Scientist: How does a nanobody grip a surface where greasy side chains and exposed backbone lie among acids and bases? The target is an HTH cro/C1-type domain-containing protein from Polaribacter.

Target: MLEKNTIEKPQELSDKVLKKIVERRQELGISQTDLAIKLSMTTSGYFKVEKGESKLDLIRLFEIAEFLNIDAKELF

Starting nanobody: QVQLQESGGGLVQPGGSLRLSCAASGRNFSSYNMSWFRQAPGKEREFVATATANGGRTFYADSVQGRFTVSRDNAKNTVYLQMNSLKPEDTAVYYCAIIGPIRSSGSDIYWGQGTQVTVSS

Computed backbone of the complex, before any changes:
Amino acid sequence: MLEKNTIEKPQELSDKVLKKIVERRQELGISQTDLAIKLSMTTSGYFKVEKGESKLDLIRLFEIAEFLNIDAKELF
Amino acid sequence: QVQLQESGGGLVQPGGSLRLSCAASGRNFSSYNMSWFRQAPGKEREFVATATANGGRTFYADSVQGRFTVSRDNAKNTVYLQMNSLKPEDTAVYYCAIIGPIRSSGSDIYWGQGTQVTVSS
Repeated sequence: MLEKNTIEKPQELSDKVLKKIVERRQELGISQTDLAIKLSMTTSGYFKVEKGESKLDLIRLFEIAEFLNIDAKELF
Repeated sequence: QVQLQESGGGLVQPGGSLRLSCAASGRNFSSYNMSWFRQAPGKEREFVATATANGGRTFYADSVQGRFTVSRDNAKNTVYLQMNSLKPEDTAVYYCAIIGPIRSSGSDIYWGQGTQVTVSS
């Protein structure tokens, strides 16, 4: 059985993806409101997604990646 | 090596139109997003519009939705911004940004020098 500390938990992986999204968005100077509009969300709803307080479906994840020009495989 | 040439800015009356162009050279930009940002005096730079690498899907800031149209010509490595129904609050320096995909070695982001758009009676 592999050591538990060599396998990242799903929440830790999710937090890493969200961190990459936040850092890229900030690097480009794109606001949470800009992304919220694209995703048909309220700004507060998108804010909660970035904080890990609301769920993010796969389609929205890929739309964020497209908007920010992140190759989706680089998220993981 | 990589050069961006912006054009099309100027002075226009409210309700008028302008078309901005940004031609990029020095490599193949087919995988790059081509975007417009603007900065008004005393304000932070803000997003305006983007045409993505995947056949020109477009995204707009709320303040310009329905009035501005972004498009790109991949053969010419050029992004355009058609600005209609211009308002005084659209007055800003407009920058094109040619935004490379994130990869393990980082991401190439190229900014134009800016072109002034002034909307005044």

Colleague: It has to cover the greasy parts while finding partners for the polar groups it buries. Every structure and binding effect here is predicted, not measured. Numbering runs sequentially along each chain, with no antibody scheme. Substitutions are in the nanobody, and each variant is compared with the parent, the best design so far.

Scientist: Take G100D with S104D, in CDR3. Gly100's backbone hydrogen-bonds to target Arg24, and Ser104 grazes target Glu74.

Colleague: The variant ranks far lower, with no reliable pose. Asp100 may not fit where glycine does, or Asp104 may repel the glutamate.

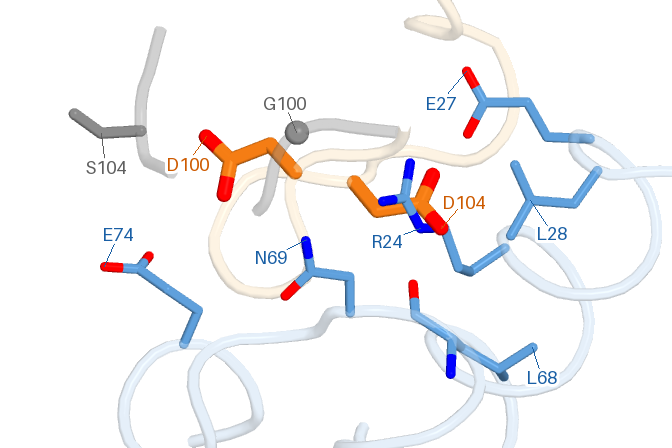
G100D and S104D overlaid on the parent's pose near target Arg24 and Glu74, with old side chains gray, new ones orange and target residues blue. Throughout, dashed lines are the polar contacts of just the one model drawn; only those that persist from model to model count as bonds in the text.

Scientist: What about F59I, I102A and S107K? Phe59 rests on target Lys38 and Phe67. Ile102 lies against target Arg24 and Ile70 and pairs backbones with Asn69. Ser107 hydrogen-bonds to target Arg24.

Colleague: They are predicted to weaken binding. Ile59 and Ala102 keep their partners, but Lys107 finds none. Losing that bond and shrinking residue 102 may outweigh a new salt bridge from binder Arg103 to target Glu74.

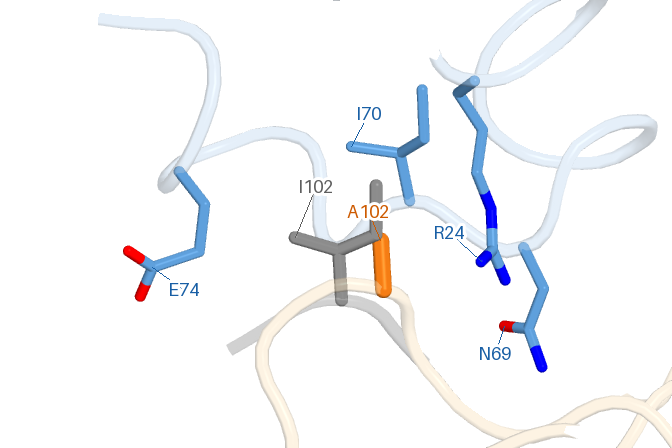
I102A beside target Arg24, Asn69 and Ile70.

Scientist: And N33S with R57H? Asn33, in CDR1, hydrogen-bonds to the backbone of target Glu66 and Phe67. Arg57, in CDR2, salt-bridges to that glutamate.

Colleague: This pair ranks lower. Ser33 touches target Asn69 but seems too short for the backbone bonds, and His57 offers a hydrogen bond in place of the salt bridge. Either could matter.

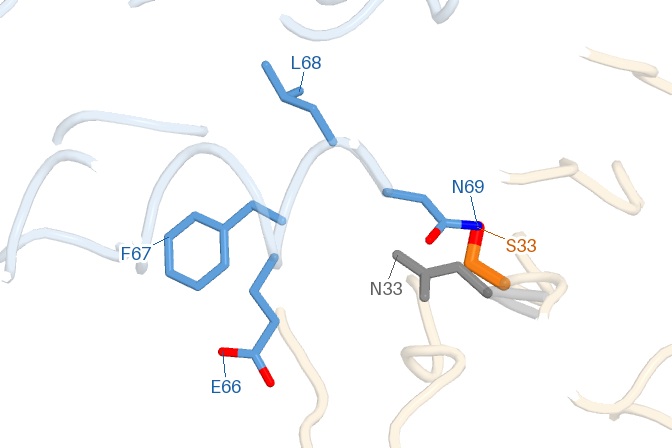
N33S near target Glu66, Phe67 and Asn69.

Scientist: P101K alone? Pro101 sits against target Asn69.

Colleague: It is computed to be unfavorable. Lysine touches both Asn69 and Asp71 on the target, but perhaps the loop misses proline's stiffness.

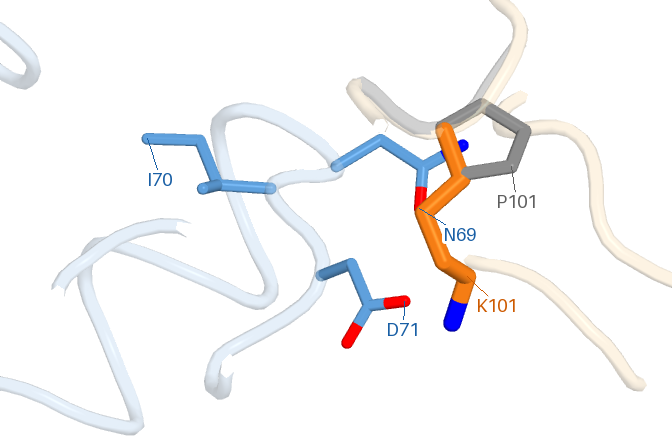
P101K beside target Asn69 and Asp71.

Scientist: How do N33P and S104T fare? Asn33 bonds to the target's backbone, while Ser104 only brushes target Glu74.

Colleague: They rank much lower, and the placement becomes uncertain. Proline cannot donate hydrogen bonds, making it the likelier cause, though threonine isn't cleared.

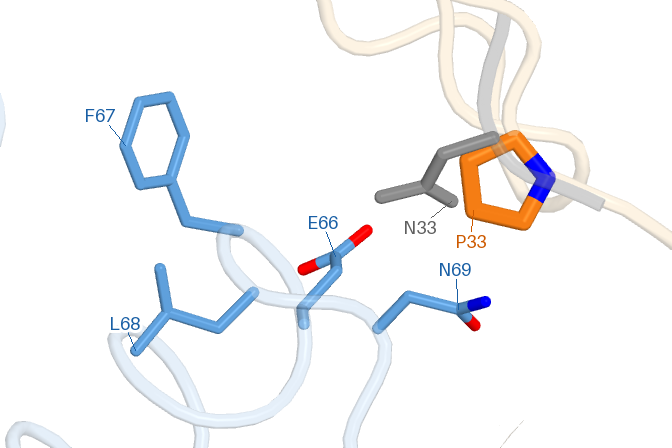
N33P near target Glu66, Phe67 and Asn69.

Scientist: Consider Y32S, I99L and G100R. Tyr32 skims target Asn69. Ile99 contacts target Leu28 and bonds to Asn69 through its backbone, as Gly100 does to target Arg24.

Colleague: Predicted binding weakens sharply, and no dependable pose emerges. Arg100 would bring bulk and positive charge near the target's arginine, one possible cause among these changes.

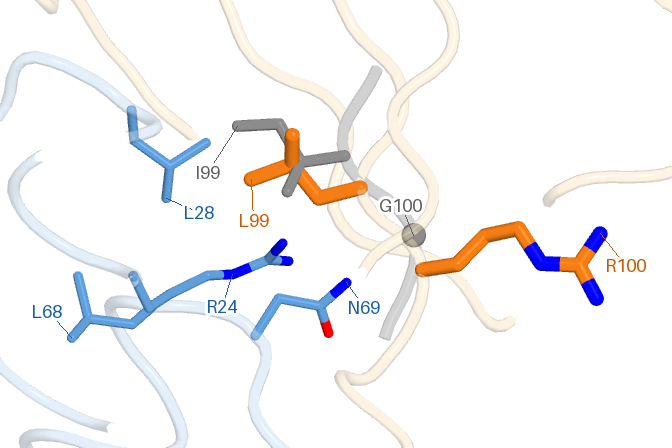
I99L and G100R near target Arg24, Leu28 and Asn69.

Scientist: What of N54S with R57N? Asn54 hardly meets target Glu66, while Arg57 makes its salt bridge there.

Colleague: The pair ranks higher and becomes the parent. Both new residues hydrogen-bond to Glu66, and Asn57 also bonds to target Lys38. Short neutral groups may suit a spot where an acid and a base are neighbors.

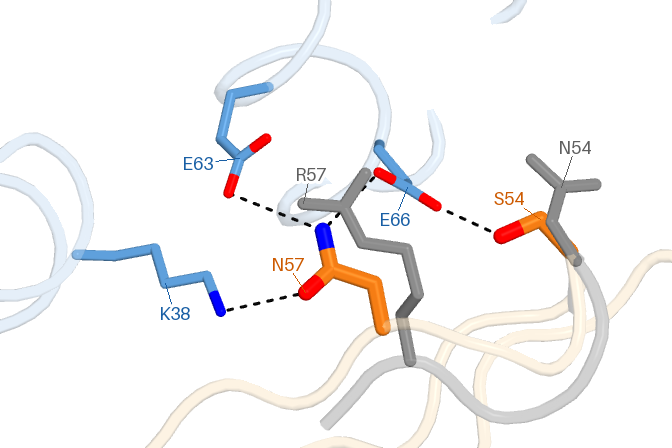
R57N and N54S near target Lys38 and Glu66.

Scientist: Now S31G, S54R and R103K. Ser31's backbone bonds to target Asn69, Ser54 bonds to target Glu66, and Arg103 lightly touches target Glu74.

Colleague: The ranking is about level, so the parent stays. Gly31 keeps the backbone bond, which needs no side chain. Arg54 and Lys103 only graze the target's acids, so the loss of serine's bond seems tolerable here.

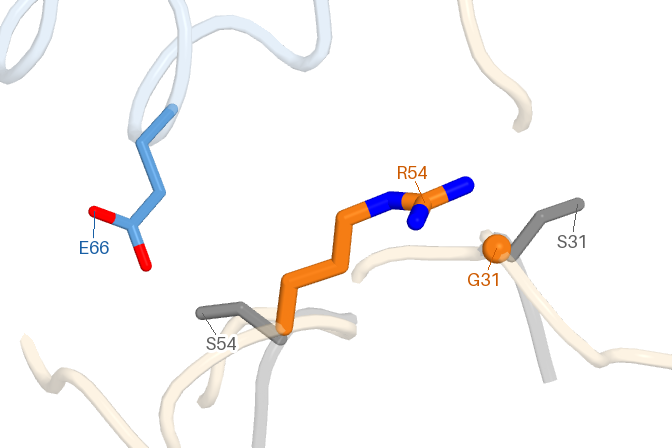
S54R and S31G, with target Glu66.

Scientist: And P101K on this parent, where proline still leans on target Asn69?

Colleague: It ranks lower again. Lysine hydrogen-bonds to Asn69 and reaches target Asp71, so the contacts don't explain the loss.

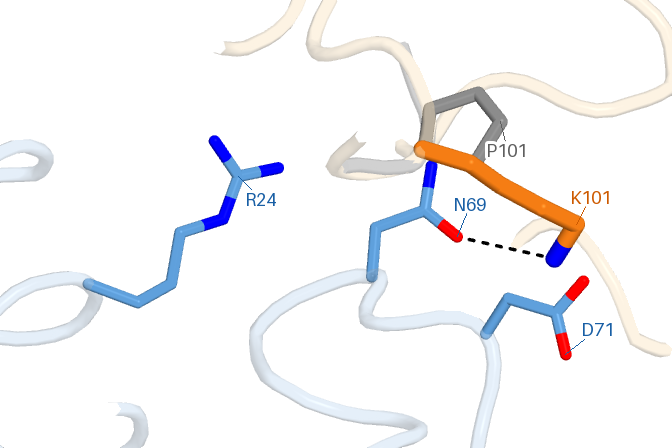
P101K with target Arg24, Asn69 and Asp71.

Scientist: What does I102L do? Ile102 lies on target Arg24 and Ile70, its backbone paired with Asn69.

Colleague: It is predicted to strengthen binding and is carried forward. Leucine keeps those contacts and adds a backbone bond to target Asp71, which binder Arg103 now rests against. Moving the branch away from the backbone may let the loop settle closer.

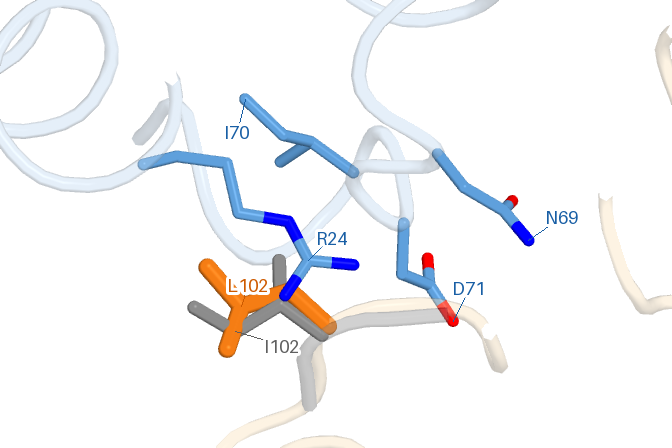
I102L among target Arg24, Asn69, Ile70 and Asp71.

Scientist: Take F59T, P101K and L102W together. Phe59 covers target Lys38 and Phe67, Pro101 meets target Asn69, and Leu102 contacts target Arg24 and Ile70.

Colleague: The combination is computed to be favorable and becomes the parent. Trp102 extends to target Lys20 and Glu74, Thr59 keeps the old partners, and Lys101 engages target Asn69 and Asp71. Binder Ser104 gains a bond to Glu74, while binder Thr52 loses one to target Glu66. Tryptophan's broad ring against long side chains is a plausible cause, but its effect isn't isolated.

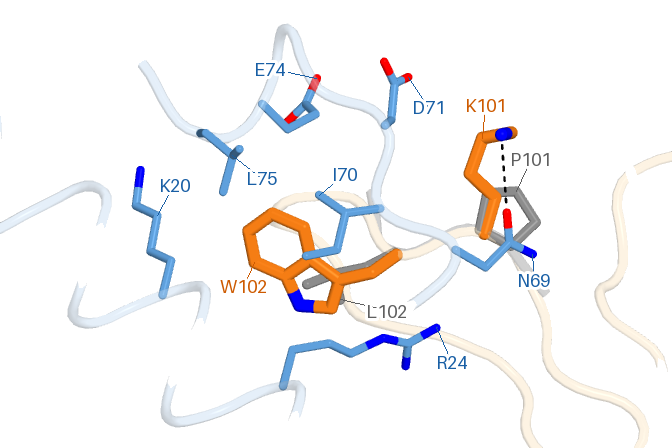
L102W and P101K near target Lys20, Arg24, Asn69 and Glu74.

Scientist: What about N33T, T52K and S54K? Asn33 holds the target's backbone, Thr52 touches target Glu66, and Ser54 hydrogen-bonds to it.

Colleague: That variant ranks far lower. Thr33 and Lys54 make no lasting contact, Lys52 only brushes target Phe67, and binder Ser31, Phe47 and Thr50 lose contacts too. The binder seems to shift, with neither lysine pairing with the glutamate.

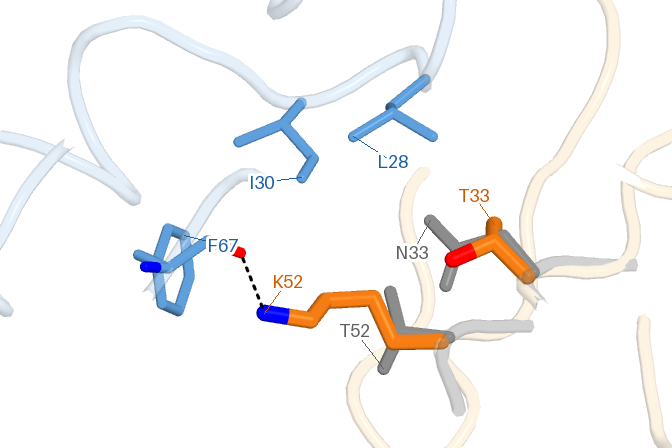
N33T and T52K near target Leu28, Ile30 and Phe67, with the old binder overlaid on the new pose.

Scientist: And the reversal N57R? Asn57 lies against target Glu66 and hydrogen-bonds to it.

Colleague: It is computed to be strongly unfavorable. The salt bridge returns, but binder Phe47 leaves target Ile30, and Lys101 loses its bond to target Asn69. Accommodating the long arginine may disturb the wider interface.

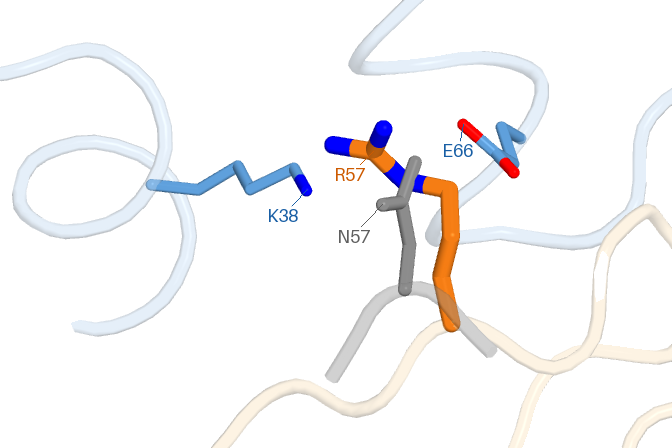
N57R with target Lys38 and Glu66.

Scientist: Consider T50V, T52S and S107P. Thr50 meets target Phe67, Thr52 meets target Glu66, and Ser107 bonds to target Arg24.

Colleague: The ranking falls steeply, with no trustworthy pose. Proline removes a hydroxyl and may distort CDR3, though the CDR2 changes could also be responsible.

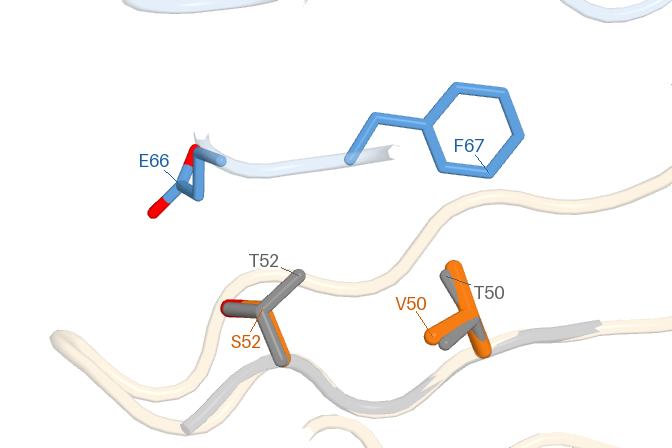
T50V and T52S overlaid on the parent's pose near target Glu66 and Phe67.

Scientist: K101R? Lys101 bonds to target Asn69 and touches Asp71.

Colleague: Predicted binding is essentially unchanged, and lysine stays. Arginine keeps only the Asp71 contact, suggesting that lysine's hydrogen bond contributes little.

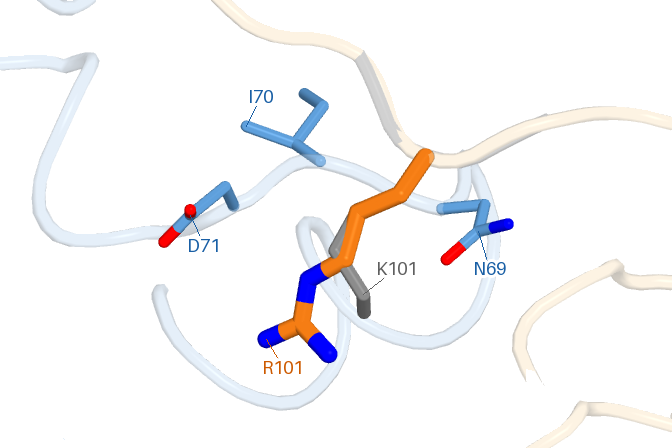
K101R beside target Asn69 and Asp71.

Scientist: How about T50I with T52S, where the threonines contact target Phe67 and Glu66, respectively?

Colleague: They are predicted to weaken binding greatly. Both keep their partners, and binder Gly100 gains a bond to target Asn69, but framework Phe37 and Phe47 lose target Leu28 and Ile30, respectively. Bulkier Ile50 may prop the surfaces apart, or Thr52's methyl may be missed.

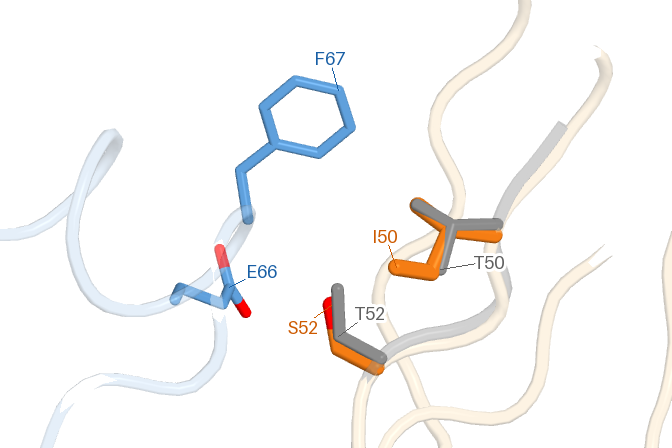
T52S and T50I beside target Glu66 and Phe67.

Scientist: What of G100F, K101N and S104R? Gly100 bonds to target Arg24, Lys101 to target Asn69, and Ser104 to target Glu74.

Colleague: The variant ranks much lower, and its pose is unresolved. A ring at position 100 may crowd the loop, but the other changes also remove bonding side chains.

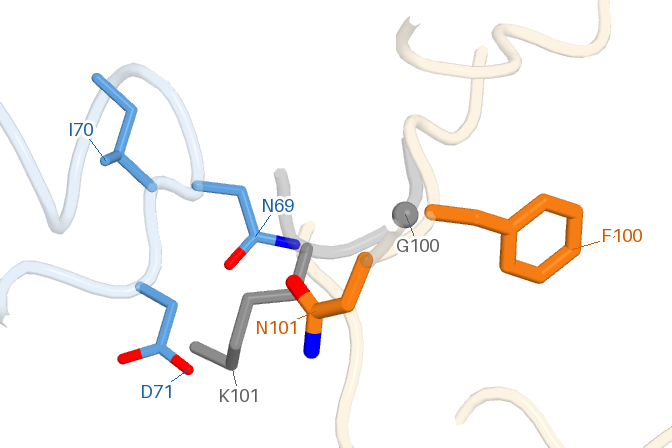
K101N and G100F overlaid on the parent's pose near target Asn69, Ile70 and Asp71.

Scientist: And Y32D, I99V and G100I? Tyr32 grazes target Asn69, Ile99 engages target Leu28 and Asn69, and Gly100 bonds to target Arg24.

Colleague: They are computed to be highly unfavorable. All keep their partners, though binder Ser31 loses its bond to Asn69. The contacts hardly explain so large a drop; loop strain is possible.

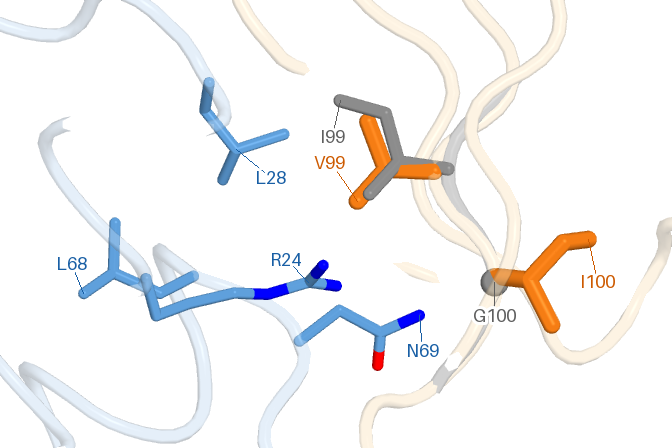
I99V and G100I near target Arg24, Leu28 and Asn69.

Scientist: Which design comes out best?

Colleague: The one carrying N54S, R57N, F59T, P101K and I102W, the last reached through leucine. It ranks far above the start, with a confidently predicted interface.

Final nanobody: QVQLQESGGGLVQPGGSLRLSCAASGRNFSSYNMSWFRQAPGKEREFVATATASGGNTTYADSVQGRFTVSRDNAKNTVYLQMNSLKPEDTAVYYCAIIGKWRSSGSDIYWGQGTQVTVSS

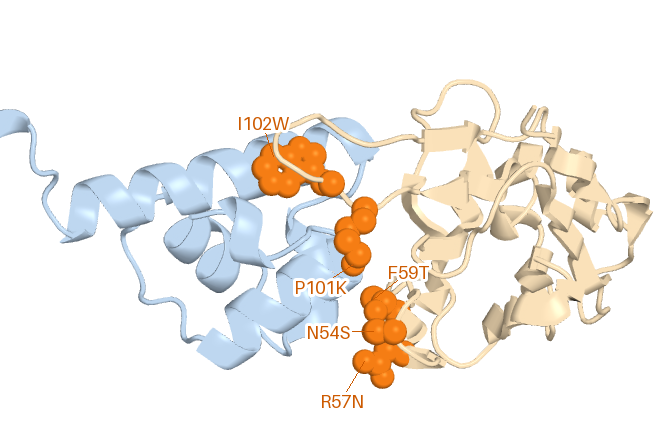
The final complex, target pale blue and binder pale orange, with side chains changed from the start as orange spheres.

Scientist: So what does this target want?

Colleague: The predictions favor a hydrophobic seat, with binder Phe37, Phe47 and Ile99 covering target Leu28, Ile30 and Phe67. Around it go hydrogen bonds: binder Asn33 to the target's backbone, short neutral Ser54 and Asn57 to target Glu66, and Ser104 and Ser107 to target Glu74 and Arg24. Binder position 102 suits leucine or, alongside other changes, tryptophan, lying over target Arg24 and Ile70 with its backbone paired to Asn69 and Asp71.

They also favor keeping binder Asn33, Thr50, Thr52 and Gly100, although these are only ever replaced in combinations. Avoid Arg57 and, on its own, P101K: a charge placed near an opposite charge does not reliably improve predicted binding.